User: The target is a DUF4375 domain-containing protein from Pseudomonas.

Target sequence: MNKSLPEYSYKDYLLANKDGLSRFDYFYMVRTSLGLHDDFAMSVVALFNPTIFLFAGGYFIEENFTQDRYDQTVAQGIAPLEIPGWLNMIEITSLLGDIDYDEAAELGAVIRDCWNTKLNRQFPDSGFEARLILEDDLDEVWVTLCKQ

Starting binder: MNEEVEEIMKEVLDLLQKLSDSPYNGDYPLEEAEEIGQEVYDVIDELLEVGKLYPEDLDKVLGFADIAEAGVEDAFDQFVKQQRRMKKFLEERQ

Here is the predicted structure of the unmutated complex.
Amino acid sequence: MNKSLPEYSYKDYLLANKDGLSRFDYFYMVRTSLGLHDDFAMSVVALFNPTIFLFAGGYFIEENFTQDRYDQTVAQGIAPLEIPGWLNMIEITSLLGDIDYDEAAELGAVIRDCWNTKLNRQFPDSGFEARLILEDDLDEVWVTLCKQ
Amino acid sequence: MNEEVEEIMKEVLDLLQKLSDSPYNGDYPLEEAEEIGQEVYDVIDELLEVGKLYPEDLDKVLGFADIAEAGVEDAFDQFVKQQRRMKKFLEERQ
């Protein structure tokens, strides 16, 4: 079930408490009240710090890669250097349920920057970049890793 | 956990992976995705029936079934979006 977090958001917390506890205090409060499994936290870490690998001349996010997806994309006739941008794509607006478009854009930009930093450290001069994609007609925010 | 229960759970996961991979084939028709989704539900029904035979596993079986059903719903949402994006991408190339 795609269940949302409690109706009491961090924004609600800040509005009710002008001196405010930190974002980490809110994180602990929610974690304790919901009993979230540690594996969820590690999945969030992987979102910002994915495994990047070189395959067939392109760079891919292991967490979103399968050979079947690659083969199907090749069969569609997508040029080899464009395949990574297609397979590495994740939608930020669907990832966290009811996230607001503007908030999703802010989160996506952070993820894009984290992916770029890792890519450039691990594979200097790759010719690839992480890219934020804003789909205005559908209020969708996506991040991918693709050829510059 | 009982071997039979684990085997059926594995089958559900394999079908969910097949469903989640399907949007990357731009010619993959919605009917085929719907058939896989229905198969996931059918196997979940089998899992629930088998799980009744193993009370010590039942809570985990019920939790798994809920997550798997949510997984089917998510896969269809993504199917529609990815097919739309693939179609738009190919149209821009013409």
């Amino acid at each position: 079930m795609n269940k949302s977090l409690p109706e009491y958001s961090y924004k609600d917390y800040l509005l009710a408490n002008k001196d405010g506890l930190s974002r980490f205090d809110y994180f602990y409060m929610v974690r304790t009240s919901l009993g979230l499994h540690d594996d969820f936290a590690m999945s969030v870490v992987a979102l910002f710090n994915p495994t990047i690998f070189l395959f067939a001349g392109g760079y891919f996010i292991e967490e979103n890669f399968t050979q079947d997806r690659y083969d199907q994309t090749v069969a569609q006739g997508i040029a080899p250097l464009e395949i990574p941008g297609w397979l590495n794509m994740i939608e930020i607006t669907s990832l966290l349920g009811d996230i607001d478009y503007d908030e999703a854009a802010e989160l996506g930009a952070v993820i894009r920057d984290c992916w770029n930093t890792k890519l450039n450290r691990q594979f200097p001069d790759s010719g690839f970049e992480a890219r934020l994609i804003l789909e205005d007609d559908l209020d969708e925010v996506w991040v991918t890793l693709c050829k510059q | 956990m009982n071997e039979e229960v684990e085997e059926i759970m594995k089958e559900v996961l394999d079908l969910l992976q097949k469903l989640s991979d399907s949007p990357y084939n731009g010619d993959y028709p919605l009917e085929e995705a719907e058939e896989i989704g229905q198969e996931v539900y059918d196997v979940i029904d089998e899992l629930l029936e088998v799980g009744k035979l193993y009370p010590e596993d039942l809570d985990k079986v019920l939790g798994f079934a809920d997550i798997a059903e949510a997984g089917v719903e998510d896969a269809f949402d993504q199917f529609v979006k990815q097919q739309r994006r693939m179609k738009k991408f190919l149209e821009e190339r013409q």

All structures and outcomes discussed here are computed predictions, not measurements.

The first substitution is D74→Y in the binder's third helix, where the aspartate has no lasting contact with the target. If this is the only difference, does predicted binding stay the same?

Expert: No, it is predicted to increase. Y74 rests against the target's L95. The gain could come from covering that leucine or from removing a negative charge near an acidic part of the target. This variant becomes the parent, the design on which further substitutions are made.

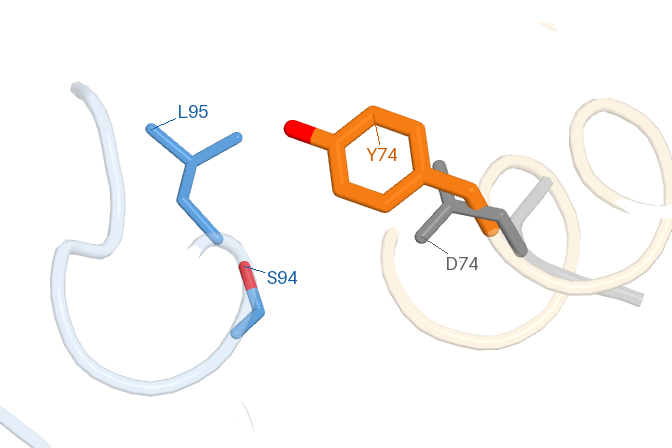
D74→Y beside target S94 and L95, with the old side chain in gray, the new one in orange and target residues in blue. In every panel, a dashed line is a polar contact in that particular model; the discussion ignores those that don't recur across predictions.

User: Binder G26, in a loop, only grazes target Q76. Would G26→V impair recognition of the target?

Expert: No, recognition is predicted to improve, and V26 is carried forward. The valine sits against target Q76 and W86, probably filling space that glycine leaves empty, and it may also steady the loop. Elsewhere, binder K88 gains a salt bridge to target E135, binder L90 replaces M86 against target I78, and binder R93 leans on target E82.

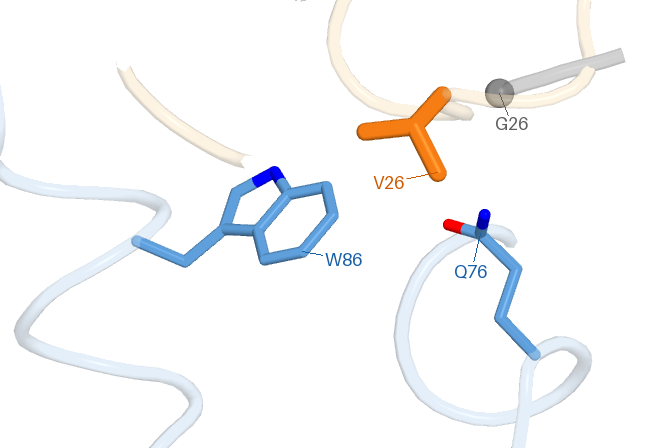
G26→V with target Q76 and W86.

User: Q17, in the binder's first helix, brushes target T66 and R69. Where does the Q17→H variant land relative to the parent?

Expert: Far below it in the predictions, so the parent stays. H17 presses against target T66, while binder D21 loses its packing on that threonine. The rigid ring may crowd a spot that the aspartate uses better.

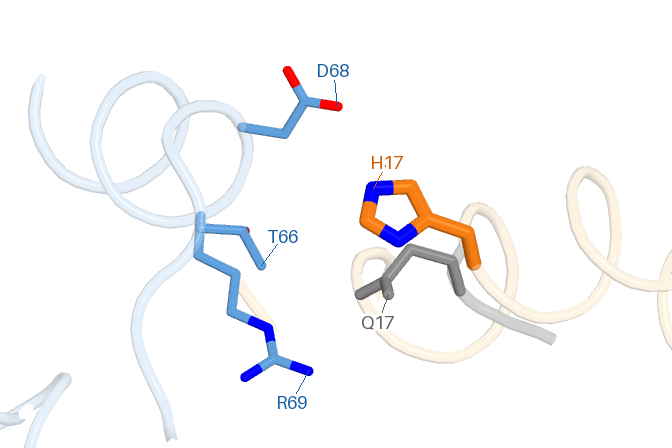
Q17→H with target T66, D68 and R69.

User: In the parent, binder Y74 makes only glancing contact with target S94 and L95. With Y74→K as the sole change, would binding remain the same?

Expert: Yes, predicted binding is about the same, and the parent keeps Y74. The lysine finds no steady partner, though binder K81 now meets target E140 and binder M86 returns to target I78. Since lysine does about as well as tyrosine, the earlier gain probably owes more to losing the aspartate than to adding a ring.

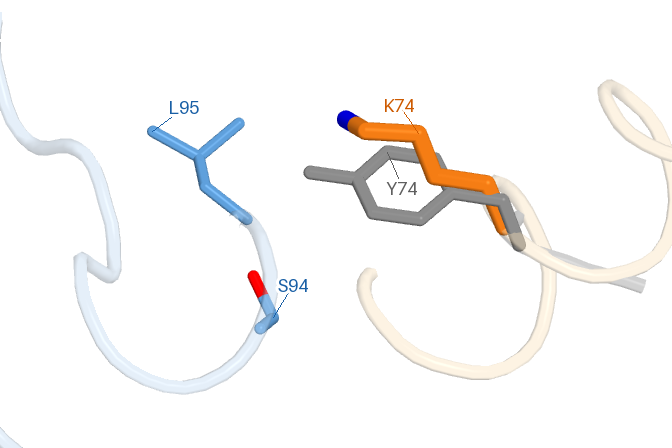
Y74→K with target S94 and L95.

User: Binder D21, in the first helix, lies against target T66 and R69, hydrogen-bonding to the former and forming a salt bridge with the latter. It is also near the like-charged target D68. Is it true that D21→P would impair recognition?

Expert: True, modelled recognition is impaired, and D21 stays. Proline fits against target D68, R69 and Q72, and binder S20 gains a hydrogen bond to that arginine. However, the aspartate's hydrogen bond and salt bridge are gone, as is the bridge from binder K88 to target E135. The new packing apparently cannot replace those polar interactions.

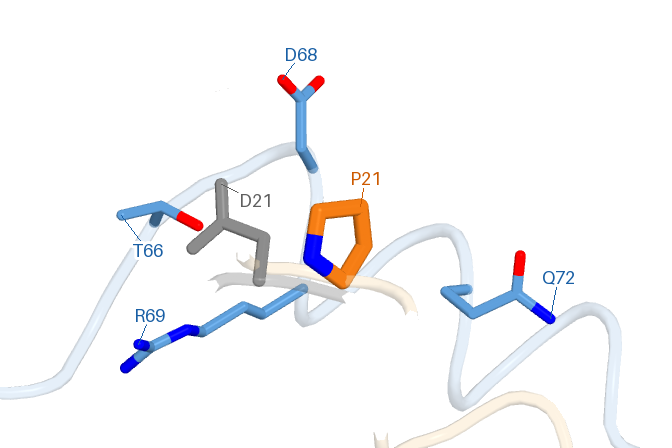
D21→P with target T66, D68, R69 and Q72.

User: Q82, in the binder's third helix, rests on target W142. How does Q82→W compare with the parent?

Expert: It is predicted to fall far below it and is dropped. The variant cannot be placed on the target with confidence, so its contacts are unknown. One possibility is that tryptophan is too bulky for the space beside target W142.

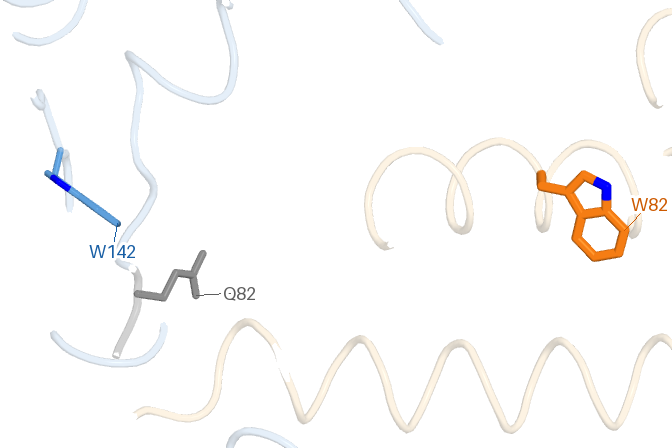
Q82→W laid onto the parent's pose, with target W142.

User: Take that same glutamine against target W142 and make Q82→I instead. Would binding be unchanged?

Expert: No, it is expected to increase, and I82 joins the parent. The isoleucine only skims target W142, so direct contact does not explain the gain. It may support the helix or help seat its neighbours: binder Y74 now packs against target S94, and binder K81 against target E140. Further along, binder K88 loses its bridge to target E135, and binder L90 and R93 lose their packing on target I78 and E82.

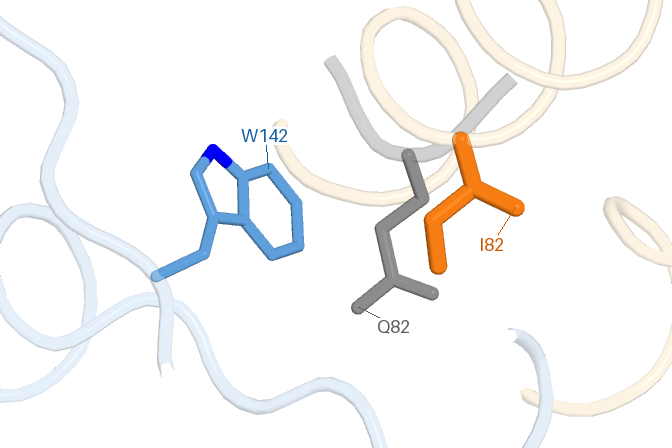
Q82→I with target W142.

User: Binder Q17 still lightly touches target T66 and R69. Suppose I say Q17→S impairs recognition. Is that true?

Expert: Not true; predicted recognition holds about steady, and the parent is unchanged. Serine makes no persistent contact, and the backbone hydrogen bond between binder N25 and target Q72 is lost. The glutamine seems to contribute little, which suggests that histidine's penalty comes from what it adds.

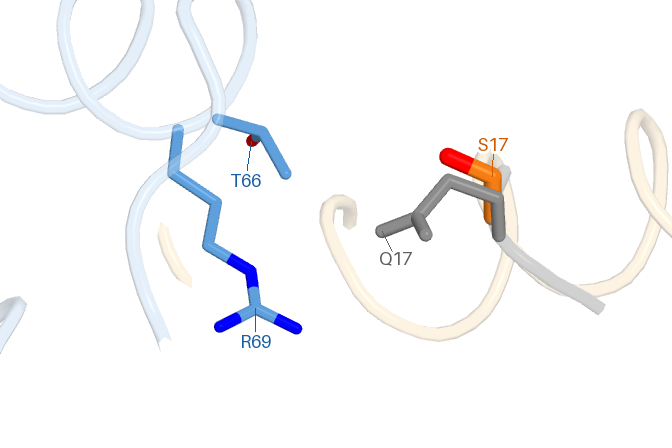
Q17→S with target T66 and R69.

User: R93, at the end of the binder's third helix, hydrogen-bonds to the backbone of target G77 in this parent. Where does R93→K land?

Expert: On par in the predictions, so R93 remains. Lysine trades that hydrogen bond for a salt bridge with target E82. Either long, positive side chain appears to serve here.

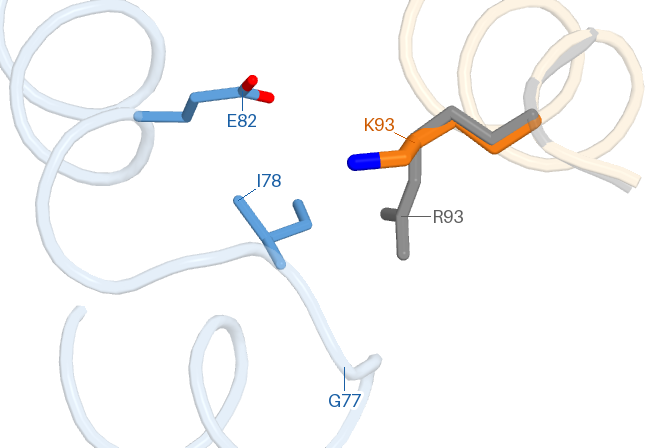
R93→K with target G77, I78 and E82.

User: Binder F89, in the third helix, lies against target I78 and W86. If F89→Y is the only difference from the parent, does binding stay the same?

Expert: No, computed binding increases, and this variant becomes the parent. Y89 keeps the same hydrophobic partners, while binder R85 gains packing against target E135 and a salt bridge with target E140. The added hydroxyl has no evident hydrogen bond to the target, so the benefit may be indirect, through better placement of the arginine one helical turn away.

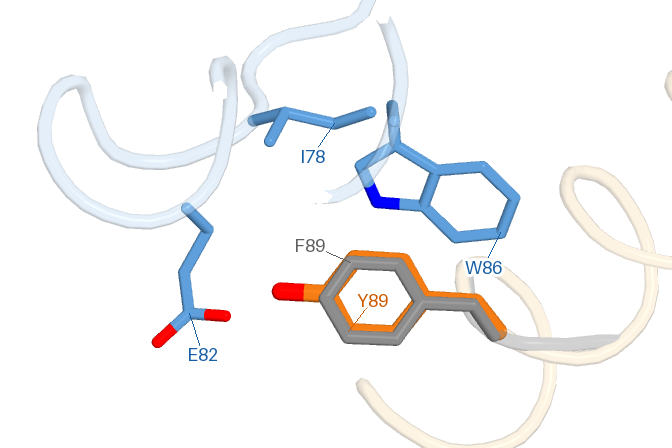
F89→Y with target I78, E82 and W86.

User: Binder V26 now sits against target Q76 and makes a backbone hydrogen bond to it. Would it be true to say V26→H impairs recognition?

Expert: Yes, recognition is predicted to suffer, so V26 is kept. Histidine preserves those contacts and adds a hydrogen bond to target Q76, and binder Y24 picks up contacts with target T73 and Q76. But binder N25 loses its own hydrogen bond to that glutamine, and binder R85 loses its packing on target E135 and its bridge to target E140. The larger residue may shift the binder at the expense of more valuable interactions.

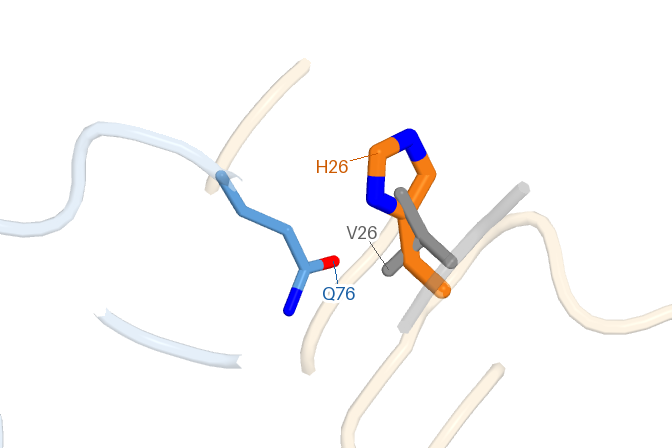
V26→H with target Q76.

User: Binder D21 retains its hydrogen bond to target T66 and salt bridge to target R69, and packs against both and the neighbouring D68. Where does D21→V stand against the parent?

Expert: Far below it, by prediction, and it is set aside. Valine touches only target D68. Binder M86 gains contact with target Q76, but binder N25 loses its backbone hydrogen bond to target Q72, and binder Y74 its packing on target S94. As with proline, the likely cost is the aspartate's polar bonds, which seem to outweigh any repulsion from target D68.

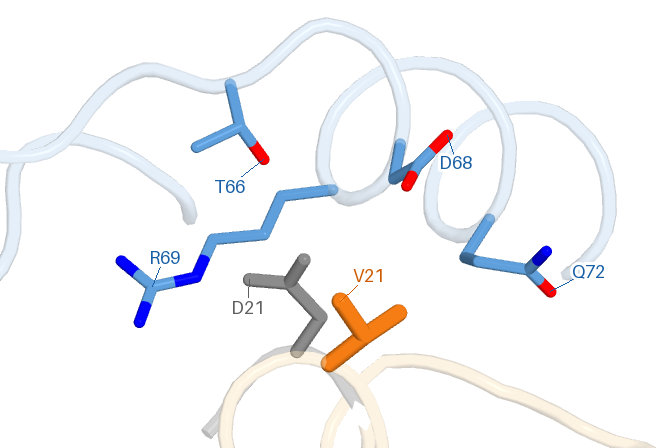
D21→V with target T66, D68, R69 and Q72.

User: K81, in the binder's third helix, forms a salt bridge with target E91 and lies along target E91, E140 and W142. Would K81→D alone leave binding as it is?

Expert: No, predicted binding drops sharply, and K81 stays. No reliable arrangement of the complex emerges. The charge reversal probably replaces attraction with repulsion from the target's glutamates, and it removes the long side chain that reaches target W142.

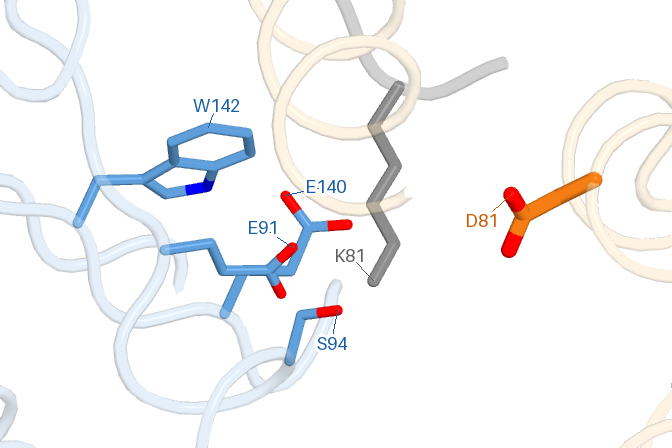
K81→D laid onto the parent's pose, with target E91, S94, E140 and W142.

User: Binder R84, a turn further along, has a salt bridge with target E140. True or false: R84→A would impair recognition?

Expert: True, modelled recognition is greatly impaired, so R84 is retained. Alanine holds no contact with the target. Binder K81 picks up a bridge to target E140, but hydrogen bonds are lost between binder N25 and target Q72 and between binder D77 and target S94. The lysine apparently cannot make up for the missing arginine on this acidic surface.

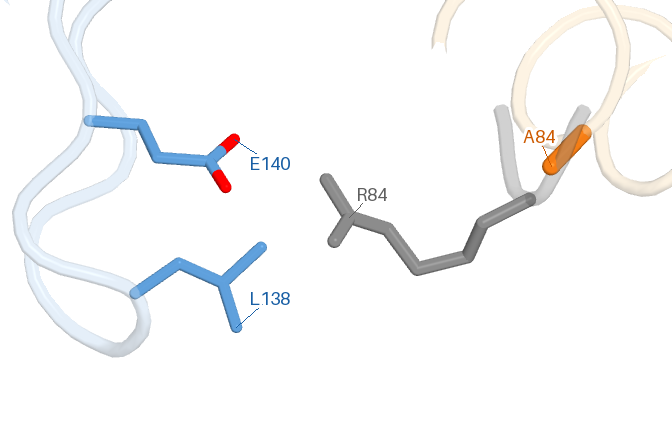
R84→A with target L138 and E140.

User: In the current parent, binder R93 has no stable partner on the target. Where does R93→S fall?

Expert: Far below the parent in the predictions, so R93 stays. The variant has no dependable docked position, and the parent's contacts do not explain the loss. Since lysine is tolerated, a positive charge near target E82 may matter, or serine may weaken the end of the helix.

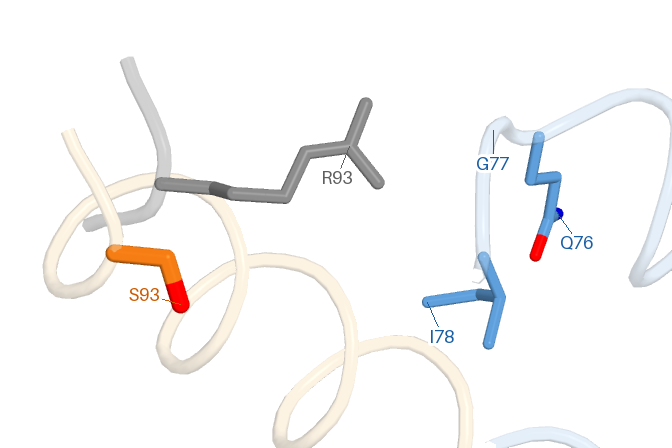
R93→S with target Q76, G77 and I78.

User: Which design ranks highest overall?

Expert: The one combining D74→Y, G26→V, Q82→I and F89→Y, which is predicted to bind far better than the starting binder.

Its sequence: MNEEVEEIMKEVLDLLQKLSDSPYNVDYPLEEAEEIGQEVYDVIDELLEVGKLYPEDLDKVLGFADIAEAGVEYAFDQFVKIQRRMKKYLEERQ

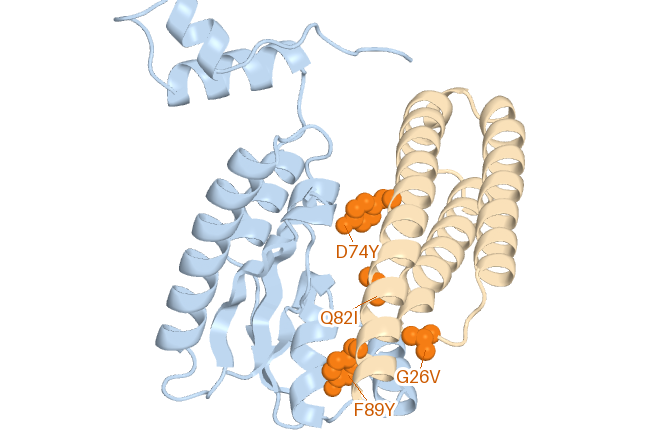
The whole final complex, with the target in pale blue, the binder in pale orange and side chains that differ from the start as orange spheres.

User: What does this target want from a binder?

Expert: The predictions favor long, positive side chains facing the target's acidic E91, E135 and E140, supplied by binder K81, R84 and R85. They also favor an aromatic residue at binder position 89 against target I78 and W86, with tyrosine ahead of phenylalanine and binder M86 sharing that patch. On the binder's first helix, they prefer D21 for its polar bonds to target T66 and R69. In the binder's loop, valine at 26 suits target Q76 better than glycine or histidine does.

Among the binder's other positions, 82 does best with isoleucine, 74 accepts tyrosine or lysine, 17 accepts glutamine or serine, and 93 takes arginine or lysine. The predictions argue against aspartate at 74 or 81, histidine at 17, tryptophan at 82, nonpolar replacements at 21, and small, uncharged side chains at 84 or 93.